# Designing a minibinder for a Hyphomonadaceae flavin reductase-like domain-containing protein

Target sequence: MNIEKSNQSGFDSRAYRDALGCFGTGVCLVAADDANGKPRAITVNSFSSVSLHPPIILWSIDSQSDRYNLFTESELFSVNVLPASDAEVSTHFARYVEAELKGEQLARDSNGVPVYTGALAQFVCRTSWRQKAGDHVVIFGDVIGFNSRDGDALGFFRGNYTSHSIPDLK

Starting binder: NEEEDEEVYERFIALLKAAPSEEQKELLRAYFEYARKGGMDLSAIYYEILDEVPDNEELERIVEEVYEEFMERRARRRARRRRRRR

Backbone model:
């Protein structure tokens, strides 16, 4: 096994992205109201749990995203874990800057925070703090409410959608 | 609509892969302009394109170069807006 080493221009970025892609992830929507009260969302695969006591999660956003200010200025947001059937939902909220939760996709928790009704799990969060990390900002959230349900999860692996399921072997 | 956008993207990717390197920059400029006008997040589009062109370091450099042109244009527009608000 050969370890890629940095040169004067940095890592071979293709090889580095390929290596990062070996770590399979779930896929989430992060949702928050914009300044006009519209329930906007963005697709990410950067969600991670951090702490149980107190309950803390994180995710990160590219500093160049057209949605950067919305999510770095929000004090309340939700993280919504996508089910395996939602590859098209994932693509929609990845691509379109003005994409918002509409109709049956939208619910609001007791604090008025938008959540995605199709999610396997929802984490309603208050932003705790933010940390610049190179070309991204890491956003920490204190979890103030959550739920979950059964189902297979949408996965992302080597730049491709996949699914996470547990065989029901009896 | 999203179905049309997906068809345009698929055709763009096919053309980009088949084109000689001197034509790739103009194809990318045309597609990034299409995406910008269509309300797409250009940072997301940049990473989508990079996922489609594995094992091609030269094309990856060209993709980054065109993306940086668009981000530089956006930064200049934002700087002008801040000055005009005063």
């Amino acid at each position: 096994m050969n370890i890629e080493k940095s040169n004067q221009s940095g890592f071979d970025s293709r090889a580095y992205r390929d290596a990062l892609g070996c770590f399979g992830t779930g896929v989430c929507l992060v949702a928050a109201d914009d300044a006009n009260g519209k329930p906007r969302a963005i697709t990410v695969n950067s969600f991670s749990s951090v702490s149980l006591h107190p309950p803390i999660i994180l995710w990160s956003i590219d500093s160049q995203s057209d949605r950067y200010n919305l999510f770095t200025e929000s004090e309340l947001f939700s993280v919504n874990v996508l089910p395996a059937s939602d590859a098209e939902v994932s693509t929609h909220f990845a691509r379109y800057v003005e994409a918002e939760l509409k109709g049956e996709q939208l619910a609001r928790d007791s604090n008025g925070v938008p959540v995605y009704t199709g999610a396997l799990a929802q984490f309603v969060c208050r932003t705790s703090w933010r940390q610049k990390a190179g070309d991204h900002v890491v956003i920490f959230g204190d979890v103030i409410g959550f739920n979950s349900r059964d189902g297979d999860a949408l996965g992302f692996f080597r730049g491709n959608y996949t699914s996470h399921s547990i065989p029901d072997l009896k | 609509n999203e179905e049309e956008d997906e068809e345009v993207y698929e055709r763009f990717i096919a053309l980009l892969k088949a084109a000689p390197s001197e034509e790739q920059k103009e194809l990318l400029r045309a597609y990034f302009e299409y995406a910008r006008k269509g309300g797409m997040d250009l940072s997301a589009i940049y990473y989508e394109i990079l996922d489609e062109v594995p094992d091609n370091e030269e094309l990856e450099r060209i993709v980054e170069e065109v993306y940086e042109e668009f981000m530089e244009r956006r930064a200049r527009r934002r700087a002008r807006r801040r000055r005009r608000r005063r």

All structures and binding outcomes here are computed, and none has been measured.

## Design 1

The starting binder is the first template. Is its binding impaired by leucine in place of Tyr9, proline in place of Ser21, asparagine in place of Asp41 and aspartate in place of Glu60?

Prediction: No, binding is left about intact, and the template stays. Neutral Asn41, in a loop, loses the salt bridge to target Arg67 but keeps a backbone hydrogen bond to target Arg95. Asp60 gains a bridge to target Arg14, which may compensate. Positions 9 and 21 hardly engage the target.

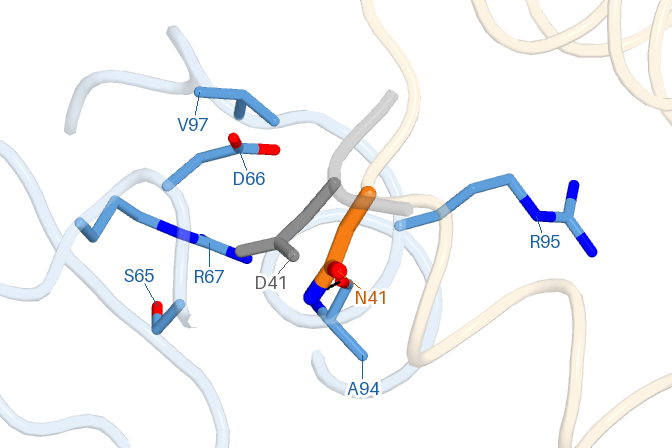
Asparagine (orange) in place of Asp41 (gray), with target residues including Arg67 and Arg95 in blue. The close-ups each come from a single predicted structure, whose polar contacts are dashed; the text goes by what most predictions agree on, which may be fewer bonds.

## Design 2

How does binding shift, if at all, with histidines in place of Glu2 and Asp5?

Prediction: It shifts downward. Both helix 1 histidines contact target Tyr96, but position 2 loses its hydrogen bond and packing with target His92. Acidic side chains probably suit this patch better.

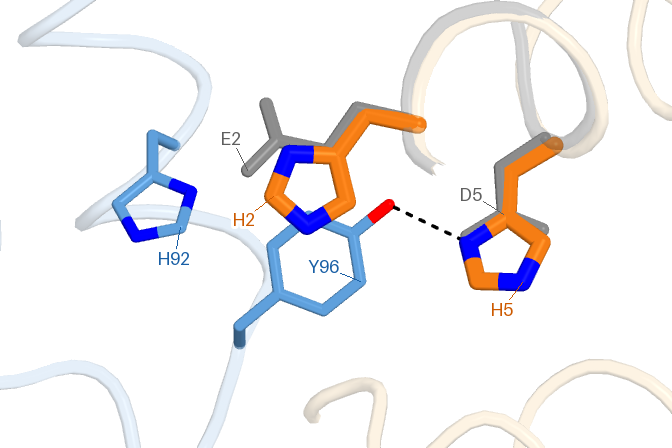
Histidines in place of Glu2 and Asp5, with target His92 and Tyr96.

## Design 3

Isoleucine in place of Met40, aspartate in place of Ser43, asparagine in place of Glu48 and isoleucine in place of Arg74: keep or toss?

Prediction: Toss; binding worsens. Ile40 still rests against target Tyr96, but in helix 3, Asp43 brings negative charge near target Asp62 and Asn48 loses the salt bridge to target Arg95. In helix 4, nonpolar Ile74 gives up bonds to target Gln64 and Asp66. Any of these could contribute.

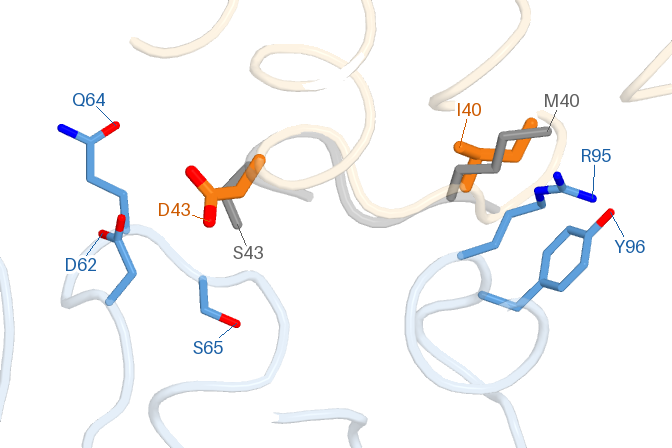
Isoleucine in place of Met40 and aspartate in place of Ser43, with target Asp62, Gln64, Arg95 and Tyr96.

## Design 4

Is the template improved by glycine in place of Ser43, phenylalanine in place of Tyr47, lysine in place of Glu48 and alanine in place of Glu60?

Prediction: No, this design is on par. Gly43 loses contact with target Gln64, Ala60 loses a hydrogen bond to target Ser13, and Lys48 puts like charge beside target Arg95. Phe47 packing against target Arg17, and a new bridge from binder Glu2 to target Arg95, may offset this.

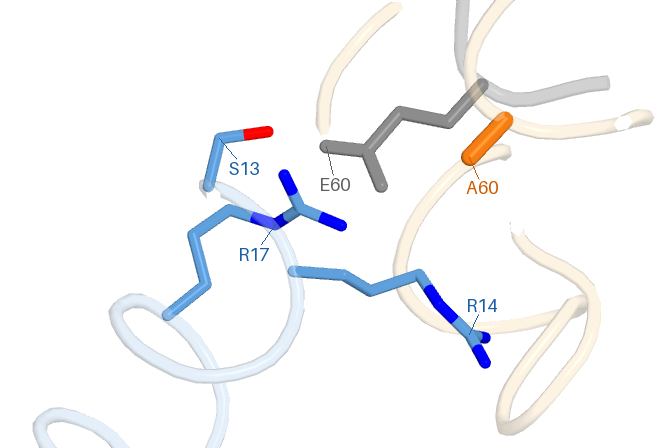
Alanine in place of Glu60, with target Ser13, Arg14 and Arg17.

## Design 5

Do asparagine in place of Asp51, arginine in place of Pro54, aspartate in place of Glu60 and lysine in place of Arg74 impair binding?

Prediction: No, they improve it, and this becomes the template. Asn51, in helix 3, adds a hydrogen bond to the backbone of target Gly159. In the following loop, where proline made little contact, Arg54 forms a salt bridge with target Asp18 and hydrogen-bonds to target Arg14 and Arg158. Binder Asp60 and Glu64 pair with target Arg17, while Lys74 preserves the bridge to target Asp66. Better charge matching is a plausible cause, though no swap is isolated.

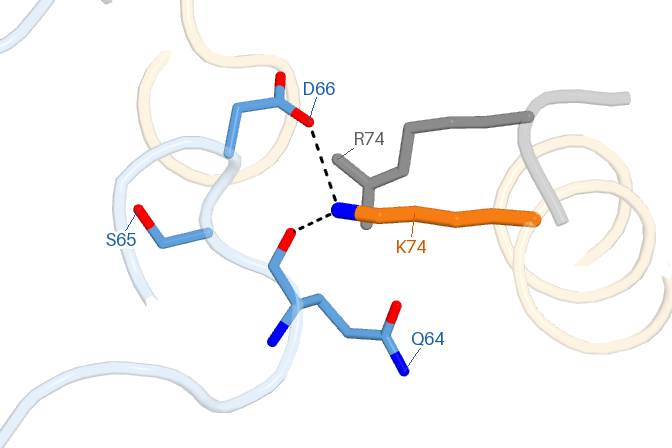
Lysine in place of Arg74, with target Gln64, Ser65 and Asp66.

## Design 6

Which way does binding move with aspartate in place of Glu2, glutamine in place of Tyr9, isoleucine in place of Leu50 and aspartate in place of Glu64?

Prediction: It hardly moves, so the template stands. The shorter acids keep their partners: target His92 for Asp2, and target Ser13 and Arg17 for Asp64. Ile50 lies against target Arg17 as leucine did, and Gln9 remains peripheral.

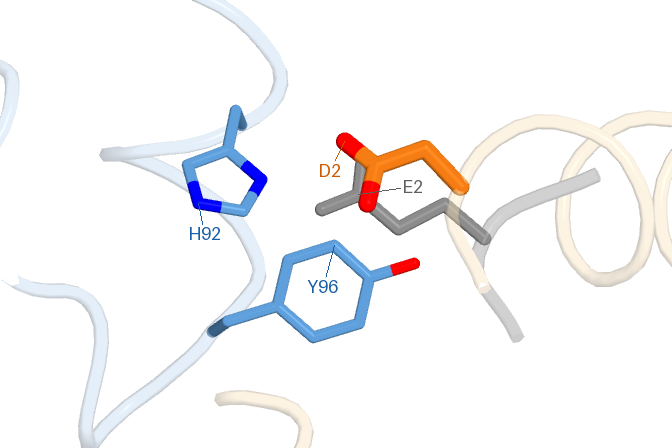
Aspartate in place of Glu2, with target His92 and Tyr96.

## Design 7

Tyrosines in place of Asp60 and Arg78, both in helix 4: keep or toss?

Prediction: Either; binding is about the same, and the template stays. Tyr60 trades the salt bridge to target Arg17 for a hydrogen bond and still packs against target Arg14, suggesting that charge is optional here. Arg78 was only grazing the target, and Tyr78 makes no lasting contact.

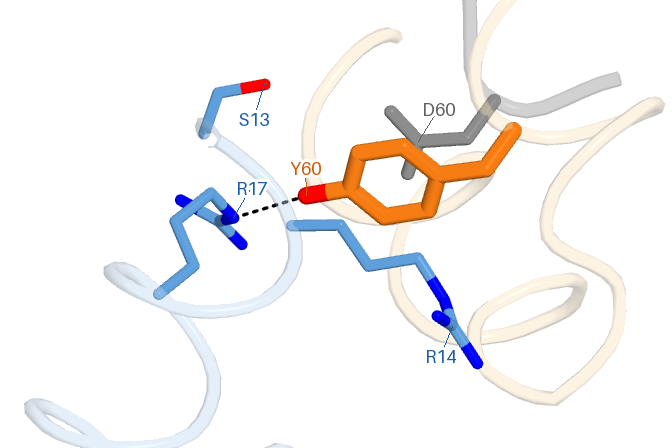
Tyrosine in place of Asp60, with target Ser13, Arg14 and Arg17.

## Design 8

Is a design with alanine in place of Glu6, valine in place of Glu48, glutamate in place of Asp60 and leucine in place of Glu68 an improvement?

Prediction: No, it is a step backward. Ala6 and Val48 both give up salt bridges to target Arg95, and binder Glu64 loses its bonds. These losses may outweigh Glu60 bridging target Arg14 and Arg17. Position 68 stays out of contact.

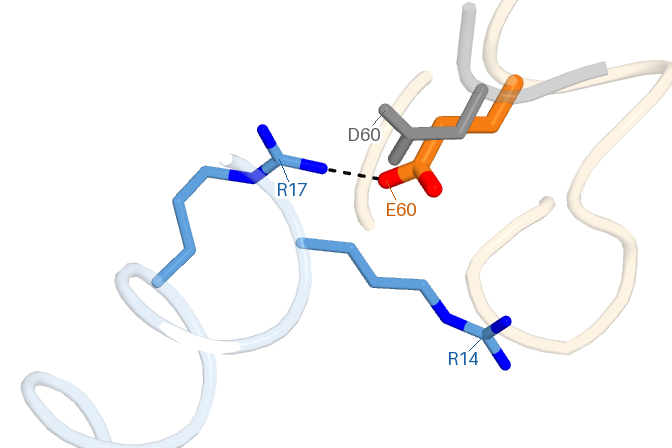
Glutamate in place of Asp60, with target Arg14 and Arg17.

## Design 9

Does binding suffer with aspartates in place of Glu2 and Glu6, valine in place of Ile45 and tyrosine in place of Asp60?

Prediction: No, it is largely intact, and the template remains. Asp2 still bonds to target His92, Asp6 to target Arg95 and Tyr60 to target Arg17. The smaller Val45 and unchanged Glu48 both lose hold of target Arg95, so those helix 3 contacts appear dispensable.

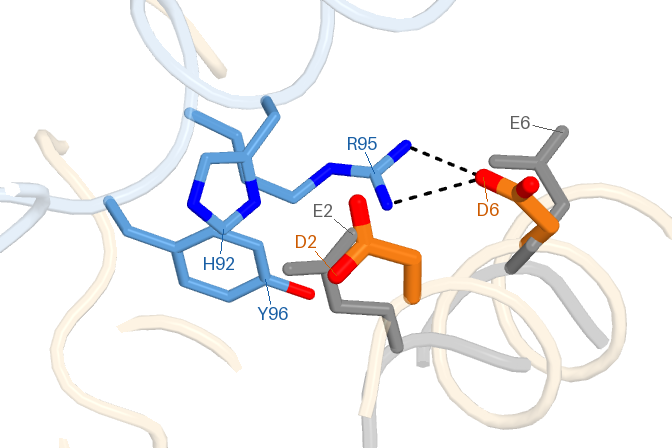
Aspartates in place of Glu2 and Glu6, with target His92, Arg95 and Tyr96.

## Design 10

How does binding respond to aspartate in place of Tyr9, glutamate in place of Leu50, serine in place of Asn51 and aspartate in place of Glu68?

Prediction: It shifts sharply downward. Glu50 exchanges nonpolar packing against target Arg17 for a salt bridge, while the shorter Ser51 loses target Gly159. Asp9 and Asp68 make no stable contact, yet binder Glu2 lets go of target His92 and Tyr96. Aspartate favors helices poorly and might unsettle the fold, but the cause is uncertain.

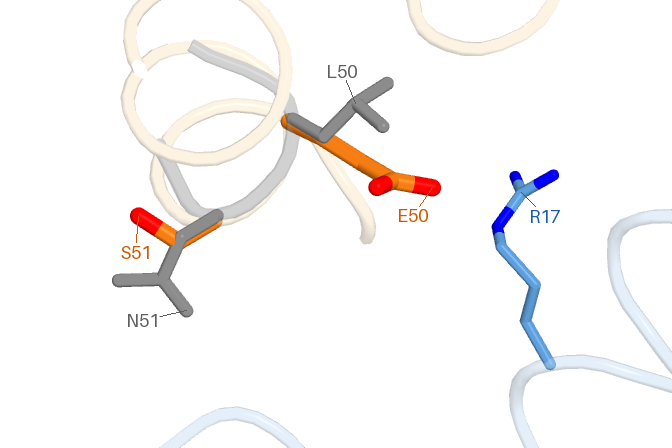
Serine in place of Asn51 and glutamate in place of Leu50, with target Arg17 and the old binder overlaid on the new pose.

## Design 11

Phenylalanine in place of Leu42 and methionine in place of Leu50, both in helix 3: keep or toss?

Prediction: Toss; binding worsens. Flexible Met50 only brushes target Arg17, where branched leucine packed, and Phe42 finds no partner. Binder Asp41 also loses its hydrogen bond to target Ser65, perhaps disturbed by its bulkier neighbor.

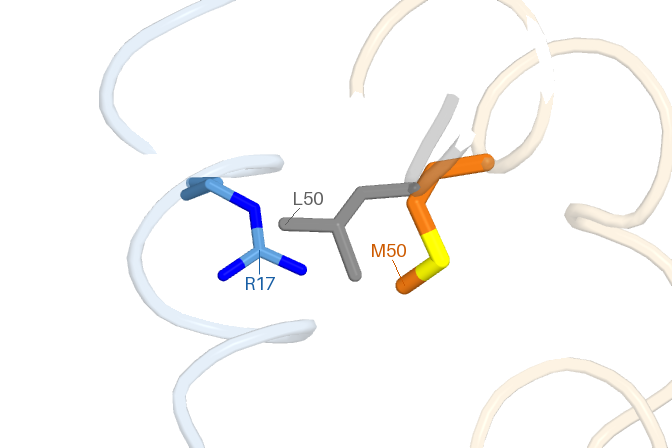
Methionine in place of Leu50, with target Arg17.

## Design 12

Do lysine in place of Glu2, phenylalanine in place of Leu50, and leucines in place of Asn51 and Lys74 improve on the template?

Prediction: No, they set it back. Lys2 loses the hydrogen bond to target His92, Leu51 the one to target Gly159, and Leu74 its bonds to target Gln64 and Asp66. Phe50 packs against target Arg14 and Arg17, but the binder's bridges to the latter disappear. Added packing seemingly cannot replace these polar contacts.

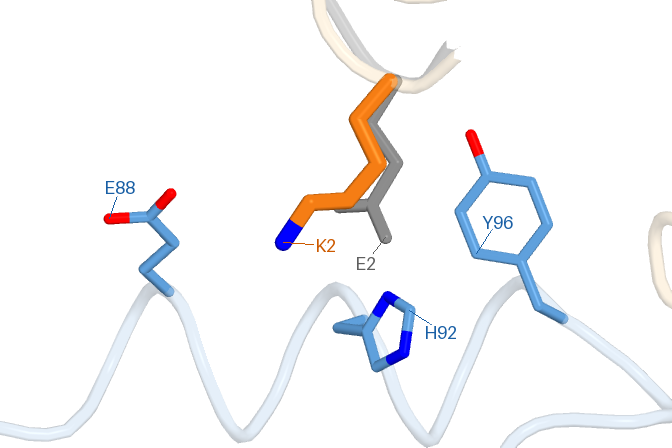
Lysine in place of Glu2, with target Glu88, His92 and Tyr96.

## Design 13

Is binding impaired by tyrosine in place of Asp60 and asparagine in place of Arg61?

Prediction: No, it is essentially intact, and the template is unchanged. Tyr60 again packs against target Arg14 and hydrogen-bonds to target Arg17. Position 61 has no stable contact before or after.

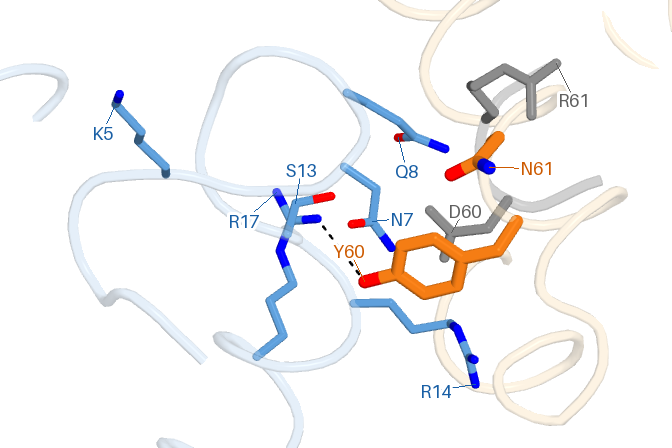
Tyrosine in place of Asp60 and asparagine in place of Arg61, with target Ser13, Arg14 and Arg17.

## Design 14

How does binding shift with arginines in place of Gly39 and Met40, phenylalanine in place of Asp41 and glutamate in place of Asn51?

Prediction: It shifts downward. In the loop, Arg39 gains bridges to target Asp66 and Glu98, but Arg40 puts positive charge beside target Arg95. Phe41 packs broadly while losing the bonds to target Ser65 and Arg67, and Glu51 loses the bond to target Gly159. Repulsion and lost polar contacts probably outweigh the gains.

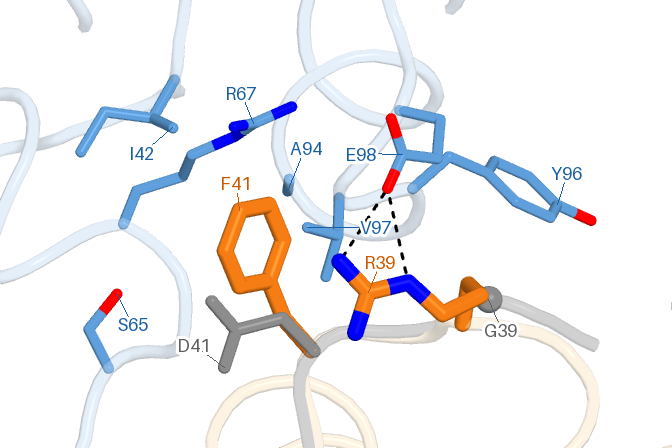
Phenylalanine in place of Asp41 and arginine in place of Gly39, with target Ser65, Arg67, Val97 and Glu98.

## Design 15

Glutamate in place of Asp41 and valine in place of Leu42: keep or toss?

Prediction: Keep; binding improves, and this becomes the template. Glu41 retains the bonds to target Ser65, Arg67 and Arg95, adding packing against target Ser65 and a hydrogen bond to the backbone of target Asp66. Val42 makes no lasting contact, though nearby binder Ala44 now rests on target Ala94. The longer acid may fit better, or the smaller neighbor may let the loop settle.

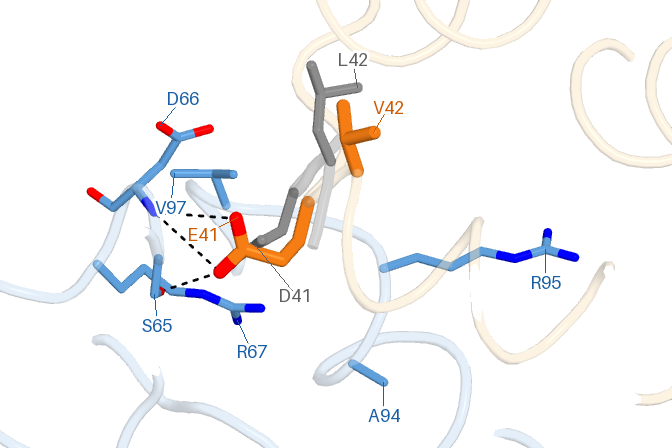
Glutamate in place of Asp41 and valine in place of Leu42, with target Ser65, Asp66, Arg67 and Arg95.

## What the predictions favor

Design 15, which also carries the swaps from design 5, is the best overall and is predicted to bind better than the starting binder.

Final binder: NEEEDEEVYERFIALLKAAPSEEQKELLRAYFEYARKGGMEVSAIYYEILNEVRDNEELDRIVEEVYEEFMERKARRRARRRRRRR

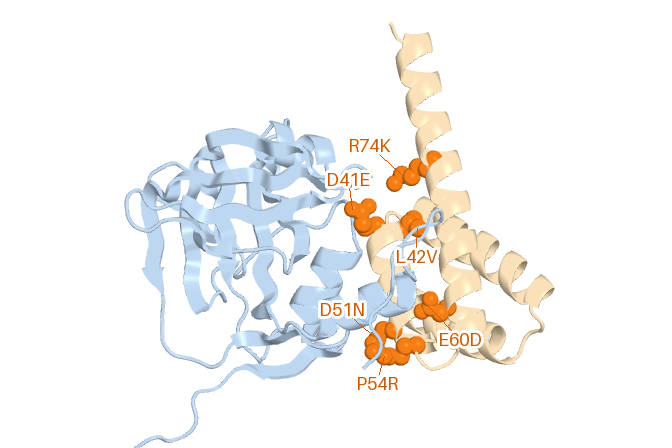
The final complex, with the target pale blue, the binder pale orange and side chains that differ from the start as orange spheres.

Since swaps came in groups, individual preferences are inferences. The predictions favor acids at binder positions 2, 5 and 6, facing target His92, Tyr96 and Arg95. In the loop, they favor Gly39 and Met40 against target Val97 and Tyr96, then Glu41 reaching target Ser65 and Arg67, with valine beside it.

Target Arg17 suits a branched nonpolar residue at binder position 50 and an acid at 64, while position 60 tolerates varied side chains. Binder Asn51 supplies a hydrogen bond to target Gly159, and positive residues at 54 and 74 match target Asp18 and Asp66.

The predictions argue against histidine or lysine at binder position 2, aromatic bulk at 41 or 42, an acid at 43 or 50, nonpolar residues at 74, and removing the acids at 6 and 48 together.